# Substitutions in a nanobody against a Pseudomonas Ig-like domain-containing protein

The target is an Ig-like domain-containing protein from Pseudomonas.

Target sequence: MMKIRAMAYVLFALTLPMLCTPVQAATWQICRMQLRILDVLKQPYPQLQARIEKVSPASPTVECPEEGTTMTFTPETPDYQSTLPRRQWPRKGQSAQVNYRYLDGVCKGDGNSYACRIKHYPLGGQ

Starting nanobody, numbered sequentially rather than by an antibody scheme: QVQLVESGGGSVQAGGSLRLSCAASGSISDILYMAWFRQAPGKGREGVAVIYDSTYYADAVKGRFTISQDNAKNTLYLQMNSLKPEDTAMYYCAAKVRTGGFSKYFSPSSYDYWGQGTQVTVSS

Co-folded model of the target and the binder:
Amino acid sequence: MMKIRAMAYVLFALTLPMLCTPVQAATWQICRMQLRILDVLKQPYPQLQARIEKVSPASPTVECPEEGTTMTFTPETPDYQSTLPRRQWPRKGQSAQVNYRYLDGVCKGDGNSYACRIKHYPLGGQ
Amino acid sequence: QVQLVESGGGSVQAGGSLRLSCAASGSISDILYMAWFRQAPGKGREGVAVIYDSTYYADAVKGRFTISQDNAKNTLYLQMNSLKPEDTAMYYCAAKVRTGGFSKYFSPSSYDYWGQGTQVTVSS
């Protein structure tokens, strides 16, 4: 009389603790910048030209433009969802605060991957 | 040209204190800001502290280390309190000059001038 082996008990012991690694959202890298408006450029499209008078990175690992650098940019609303209406642009000689922010990522084009940076220039010190 | 010379390194027991100094000379009017870095054997250079419009510290040293500057003497300081064996490293002074580009305070590649370093050794 052959005894049947009770192999079925082993299958009950596999409870896997599901280690869900949260998907890390990209974090905006922020440079708070105090600007002096030098000019309003019209070509190739409207932009502010400004001198950077002060720069405060949100952390020492953020890449910021140097103080004393001249930059050109199109100013945005504080929520950086749209271009700031031209009537609200600061004028030549005025001070303005920009919370420059960027995200680094990977872009794709023509079957290639390459590093890219998304940038925003919200005015109003947010 | 900028020259940087560190001093004040040495050996201490855990819990001890040291004060590092960095004397800057030469074309120091070109300097935007200065920093302390450190390098343990076989490791990369890491940022410790930066002084500019405000002060920035590595998380590992916050509350224990204080960066300061004496503009009249062109000297950068690092006061190191409550030292730990993991603080053992060669400590470097670094200076960033105006390039019209971008910088990252804790990136060694952002800095244009370096001292030769001063050894800090913390024993258990």
């Amino acid at each position: 009389m052959m005894k049947i082996r009770a192999m079925a008990y082993v299958l009950f012991a596999l409870t896997l603790p599901m280690l869900c690694t949260p998907v890390q959202a990209a974090t905006w890298q922020i440079c708070r910048m105090q600007l002096r408006i030098l000019d309003v450029l019209k070509q190739p499209y409207p932009q502010l030209q400004a001198r950077i008078e002060k720069v405060s990175p949100a952390s020492p690992t953020v890449e910021c433009p140097e103080e004393g650098t001249t930059m050109t940019f199109t100013p945005e609303t504080p929520d950086y969802q749209s271009t700031l209406p031209r009537r609200q642009w600061p004028r030549k000689g005025q001070s303005a605060q920009v919370n420059y922010r960027y995200l680094d990522g990977v872009c794709k084009g023509d079957g290639n991957s390459y590093a890219c940076r998304i940038k925003h220039y919200p005015l109003g010190g947010q | 040209q900028v020259q940087l010379v560190e001093s004040g390194g040495g050996s201490v027991q855990a819990g001890g204190s040291l004060r590092l100094s960095c004397a800057a000379s030469g074309s120091i009017s070109d300097i935007l800001y200065m920093a302390w870095f450190r390098q343990a054997p076989g490791k990369g250079r890491e940022g410790v502290a930066v002084i500019y419009d405000s002060t920035y510290y590595a998380d590992a040293v916050k509350g224990r280390f204080t960066i300061s500057q004496d503009n009249a003497k062109n000297t950068l300081y690092l006061q190191m309190n409550s030292l730990k064996p993991e603080d053992t490293a060669m400590y470097y002074c670094a200076a960033k000059v105006r390039t019209g580009g971008f910088s990252k305070y804790f990136s060694p590649s952002s800095y244009d001038y370096w001292g030769q370093g001063t050894q800090v050794t913390v024993s258990s």

All structures and outcomes here are computed predictions, and none is measured.

## Round 1: Y52D

Y52D likely disfavors complex formation strongly. In the binder's CDR2, Tyr52 rests against target Glu67 and hydrogen-bonds to it, whereas the variant cannot be placed reliably on the target. Aspartate removes the ring and brings a negative charge toward the glutamate, so repulsion is a plausible cause. The starting design remains the running best.

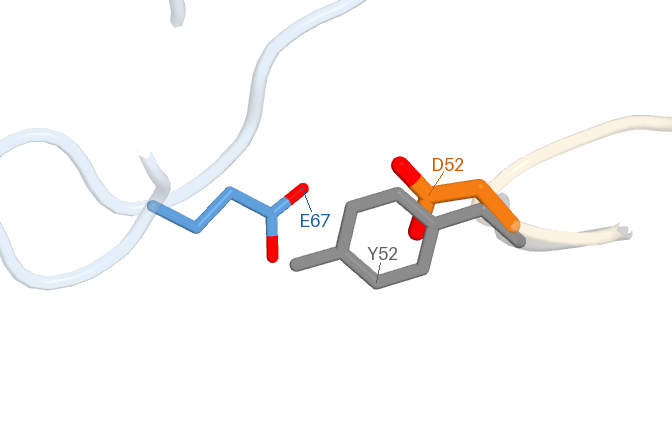
Y52D beside target Glu67, with the old side chain in gray, the new one in orange and the target in blue. Each close-up shows one of several predicted models, with close polar atoms joined by dashes; the text goes by what most predictions agree on, which may be fewer bonds.

## Round 2: R98Y+S103R

With R98Y+S103R on the binder, predicted binding is far below the running best. In CDR3, Arg98 only grazes target Glu66 and Glu67, while Ser103 shares a backbone hydrogen bond with target Cys64. The variant has no dependable binding mode and is dropped. Arginine may crowd that backbone pairing, or the loss of positive charge at 98 may matter.

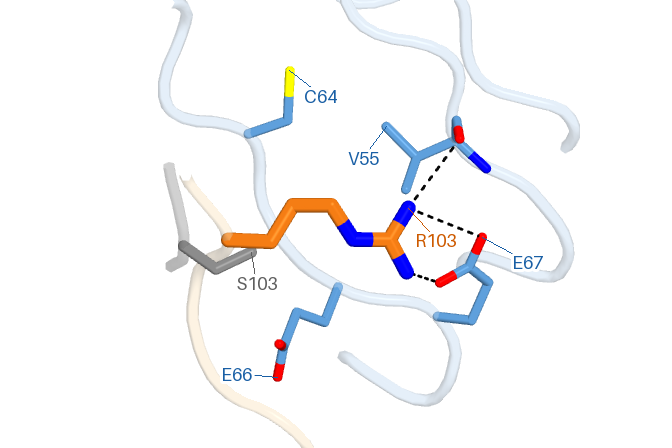
S103R with target Val55, Cys64, Glu66 and Glu67.

## Round 3: F102Q

If F102Q is applied, binding is expected to fall sharply. The ring of CDR3 Phe102 lies across target Glu63, Cys64 and Pro65, and with glutamine no convincing complex forms. A flexible, polar side chain probably cannot replace that broad, flat contact, so phenylalanine stays.

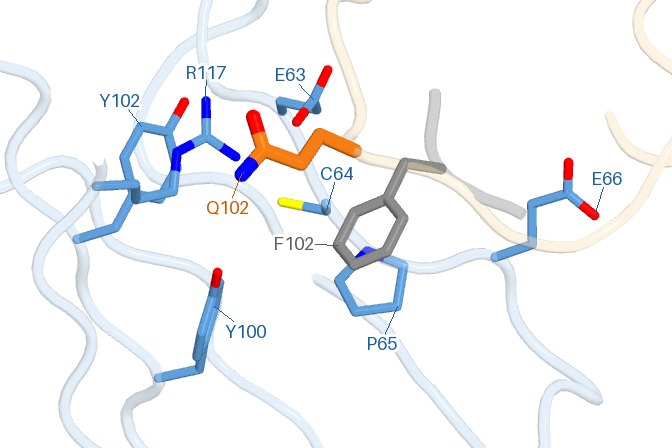
F102Q with target Glu63, Cys64, Pro65 and their neighbors.

## Round 4: F102W

F102W likely leaves complex formation about unchanged. Tryptophan keeps the contacts with target Glu63, Cys64 and Pro65 and also reaches the target's own Tyr100 and Tyr102. Together with the glutamine result, this suggests that an aromatic ring matters here but extra size adds little. The substitution is not adopted.

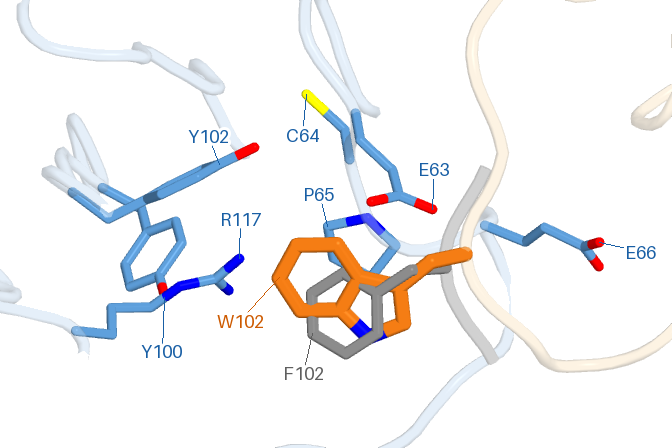
F102W on the binder, with target residues including Glu63, Pro65, Tyr100 and Tyr102.

## Round 5: V97R+G100Y

V97R+G100Y puts predicted binding far below the running best. In CDR3, Val97 has only marginal contact with target Glu66, while the Gly100 backbone hydrogen-bonds to it. The variant finds no reliable position and is discarded. The loop may need glycine's small size or flexibility, although the arginine could also be responsible.

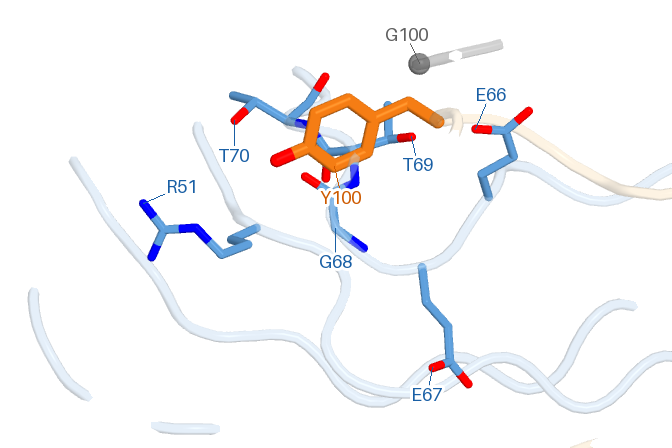
G100Y with target Arg51 and Glu66 through Thr70.

## Round 6: Y52H+F102Y

If Y52H+F102Y is applied, binding is expected to rise. Binder His52 still touches target Glu67 but lacks the tyrosine's hydrogen bond, and binder Tyr102 covers target Glu63, Cys64 and Pro65 as phenylalanine does. Both positions keep a ring, but the contacts do not explain the gain, and neither substitution can be credited alone. The pair is carried forward as the running best.

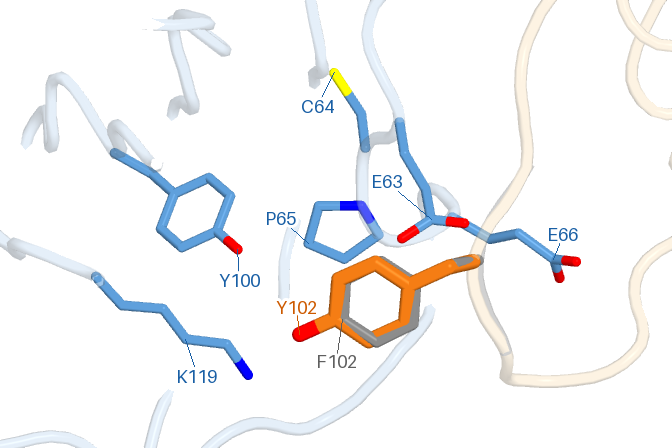
F102Y with target Glu63 through Glu66, Tyr100 and Lys119.

## Round 7: Y102F+S103T

Y102F+S103T likely has little effect on complex formation. Binder Phe102 meets the same target residues as tyrosine, while Thr103 keeps the backbone bond to target Cys64 and adds contact with Glu66. The tyrosine hydroxyl seems dispensable and threonine's extra methyl tolerable, though opposing effects could cancel. The running best is unchanged.

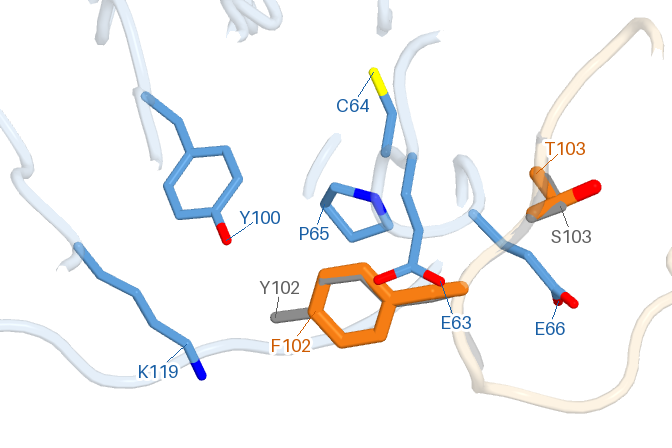
Y102F+S103T with target Glu63 through Glu66, Tyr100 and Lys119.

## Round 8: Y56D+F106K

With Y56D+F106K, modelled binding is down steeply from the running best. CDR2 Tyr56 hydrogen-bonds to the backbone of target Pro57 and leans on Pro57 and Pro60. CDR3 Phe106 also touches Pro60 and bonds to it backbone to backbone. The variant gives no credible complex and is dropped. Aromatic rings pack well against proline, and charged side chains are probably poor replacements.

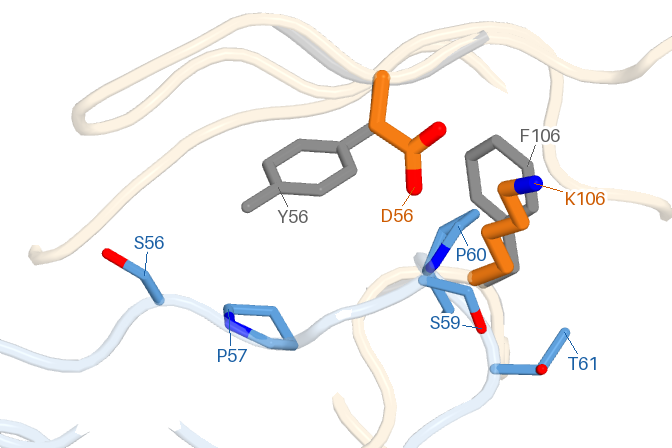
Y56D+F106K with target Ser56, Pro57, Ser59, Pro60 and Thr61.

## Round 9: Y56S+Y105M

If Y56S+Y105M is applied, binding is predicted to go down. Binder Ser56 still touches target Pro60 but loses both the packing and the hydrogen bond with Pro57. In CDR3, Met105 preserves Tyr105's contacts with both prolines, including the backbone bond to Pro60, and Lys104 gains contact with target Val62. The losses at 56 may explain the decline, but methionine could contribute. Both tyrosines stay.

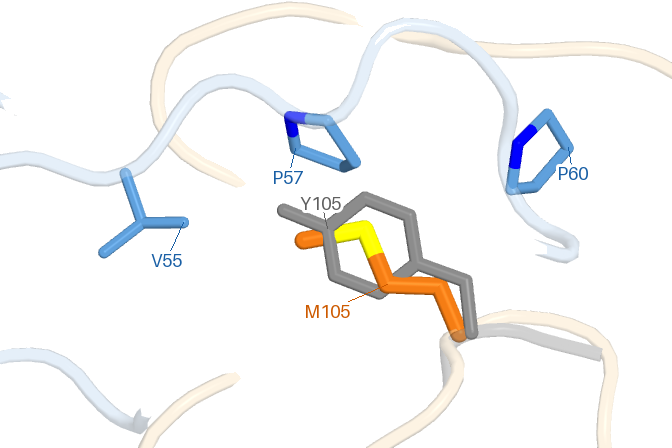
Y105M with target Val55, Pro57 and Pro60.

## Round 10: G101A+S103D

G101A+S103D likely disfavors complex formation by a wide margin. Binder Gly101 and Ser103 pair their backbones with those of target Glu66 and Cys64, respectively. The variant has no well-defined placement and is rejected. Alanine's methyl may distort the pairing, and aspartate may be repelled by this acidic stretch.

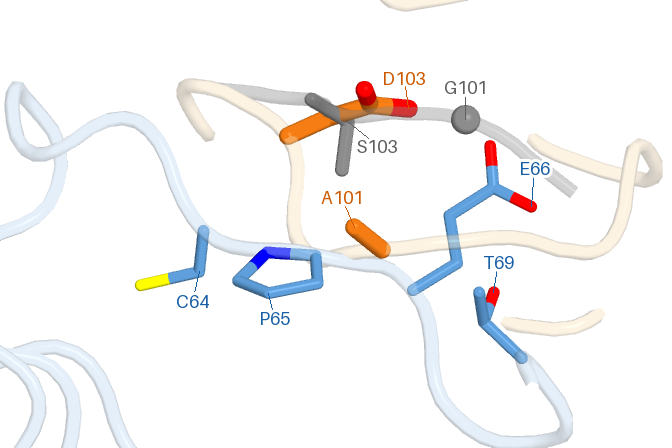
G101A+S103D with target Cys64, Pro65, Glu66 and Thr69.

## Round 11: L32Y

With L32Y on the binder, predicted binding is up against the running best. In CDR1, Leu32 contacts only target Glu66, whereas tyrosine spans Glu66 and Glu67 and hydrogen-bonds to the Glu67 backbone. The longer reach and polar tip apparently outweigh the accompanying loss of packing between binder His52 and Glu67. L32Y joins the running best.

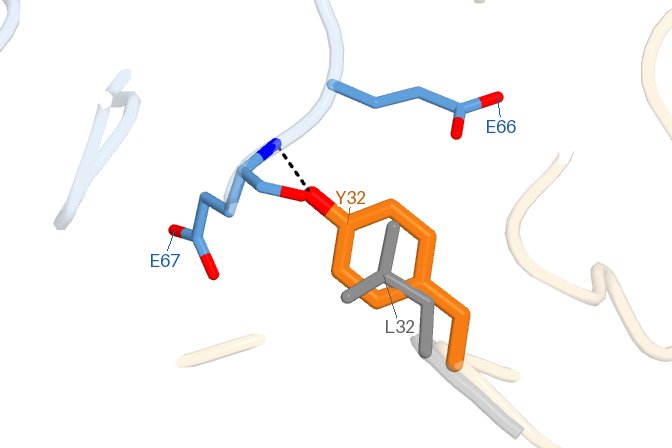
L32Y with target Glu66 and Glu67.

## Round 12: D53L+F106L

If D53L+F106L is applied, binding is expected to weaken. CDR2 Asp53 touches target Lys54 but sits near the like charge of Glu67. Leucine removes that charge, yet loses Lys54 and merely brushes target Val55 and Glu67. Binder Leu106 retains the contacts with target Pro60, while binder Lys104 loses target Thr61. Reduced packing may outweigh any electrostatic relief, and neither substitution is kept.

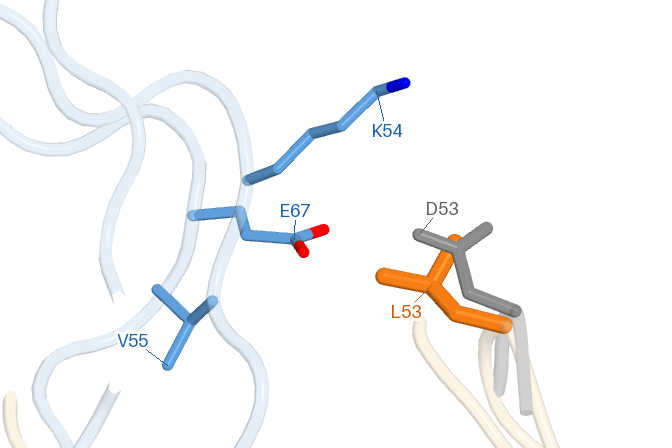
D53L with target Lys54, Val55 and Glu67.

## Round 13: S103D+Y105F

S103D+Y105F likely disfavors complex formation severely. Binder Ser103 and Tyr105 make backbone bonds to target Cys64 and Pro60, but the variant yields no trustworthy arrangement and is dropped. Phenylalanine removes only a hydroxyl, and Asp103 also features in round 10, so suspicion falls on the added charge, although it is not tested alone.

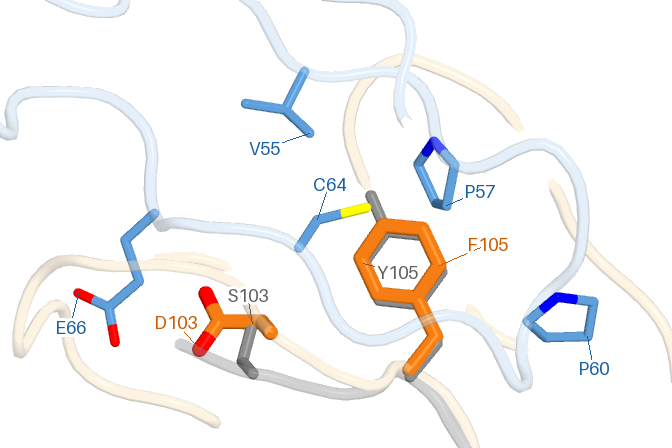
S103D+Y105F with target Val55, Pro57, Pro60, Cys64 and Glu66.

## Round 14: G101S+Y105N

G101S+Y105N takes computed binding far below the running best. Binder Gly101 pairs with the backbone of target Glu66, and Tyr105 covers target Pro57 and Pro60. How the variant would sit is uncertain, and it is set aside. Serine may strain the loop, or asparagine may offer the prolines too little nonpolar surface.

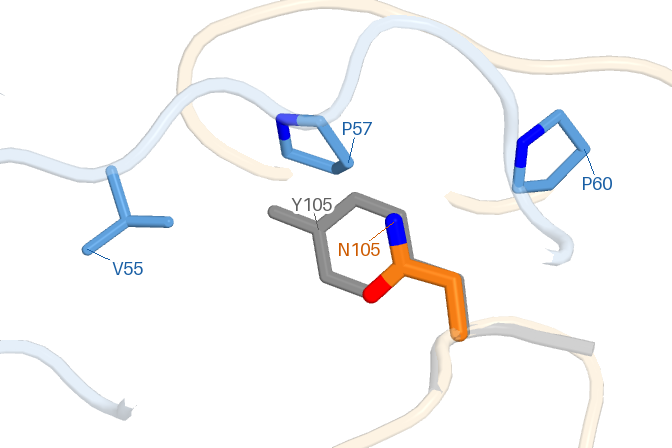
Y105N with target Val55, Pro57 and Pro60.

## Round 15: R98D+G100N

If R98D+G100N is applied, binding is predicted to drop steeply. In the running best, Arg98 hydrogen-bonds to the backbone of target Glu67, and the Gly100 backbone bonds to Glu66. The variant docks differently: Asp98 has no lasting target contact, and the Asn100 backbone bonds to target Arg87. Charge reversal near the glutamates, loss of glycine, or both may displace the loop. The pair is discarded.

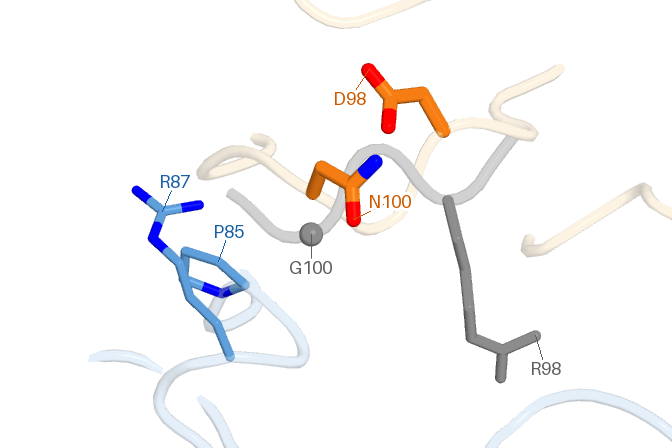
R98D+G100N with target Pro85 and Arg87.

## Round 16: Y32N+G100E

Y32N+G100E likely disfavors complex formation strongly. Binder Tyr32 covers target Glu66 and Glu67, and Gly100 bonds to Glu66, whereas the variant settles into no reliable complex. Asparagine is probably too short to replace the ring, and glutamate adds bulk and negative charge beside an acid. The running best stands.

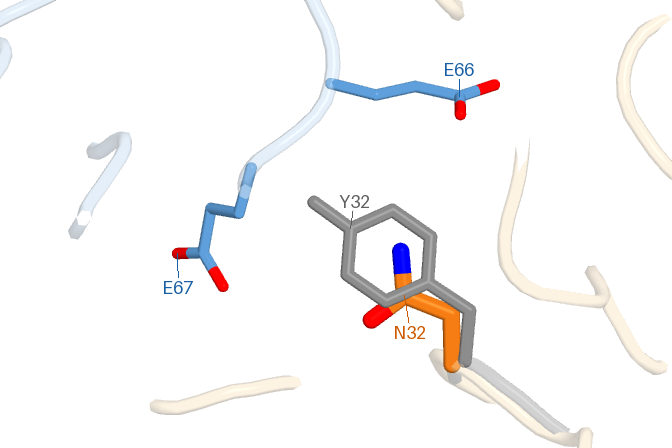
Y32N with target Glu66 and Glu67.

## Round 17: D53H+K104I

With D53H+K104I, predicted binding is up against the running best. Binder His53 keeps the contact with target Lys54 and replaces the like-charge encounter at Glu67 with packing and a hydrogen bond. In CDR3, Ile104 keeps lysine's contacts with target Thr61 and Glu63 and adds Val62, a suitable partner for a branched, nonpolar side chain. Either substitution could account for the gain, and both are carried forward.

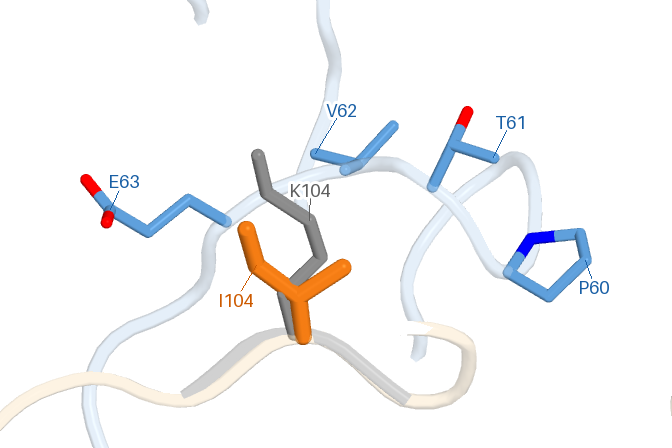
K104I with target Pro60, Thr61, Val62 and Glu63.

## The overall best: L32Y+Y52H+D53H+F102Y+K104I

The overall best combines rounds 6, 11 and 17 and is predicted to bind far better than the starting nanobody. Its interface is modelled with confidence, and binder Tyr32, His52, His53 and Arg98 all hydrogen-bond to target Glu67.

Final sequence: QVQLVESGGGSVQAGGSLRLSCAASGSISDIYYMAWFRQAPGKGREGVAVIHHSTYYADAVKGRFTISQDNAKNTLYLQMNSLKPEDTAMYYCAAKVRTGGYSIYFSPSSYDYWGQGTQVTVSS

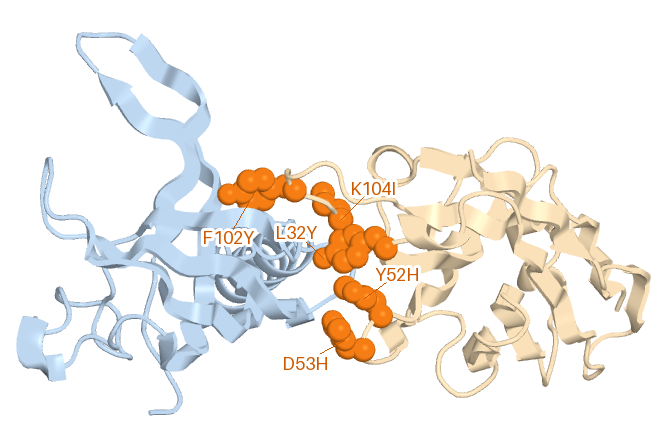
The whole final complex, with the target in pale blue, the binder in pale orange and side chains that differ from the start as orange spheres.

## What the predictions favor

Around target Glu66 and Glu67, the predictions favor hydrogen-bonding side chains without negative charge: binder tyrosine at 32, the only gain isolated to one substitution, and histidines at 52 and 53, each introduced as part of a pair. Binder Lys96 adds a salt bridge to Glu66, and Arg98 and Thr99 add hydrogen bonds. The CDR3 backbone bonds appear best served by glycines at 100 and 101 and a small, neutral serine or threonine at 103.

Along target Pro57 to Pro65, the predictions favor packing. Binder position 102 suits any of phenylalanine, tyrosine or tryptophan, 104 accommodates isoleucine, and aromatic rings at 56, 105 and 106 cover target Pro57 and Pro60.

The changes to avoid are new acidic residues near the target's glutamates, replacement of either glycine, and exchange of the interface rings for non-aromatic side chains. Apart from Y52D and F102Q, these warnings rest on paired substitutions, so the share of each position remains an inference.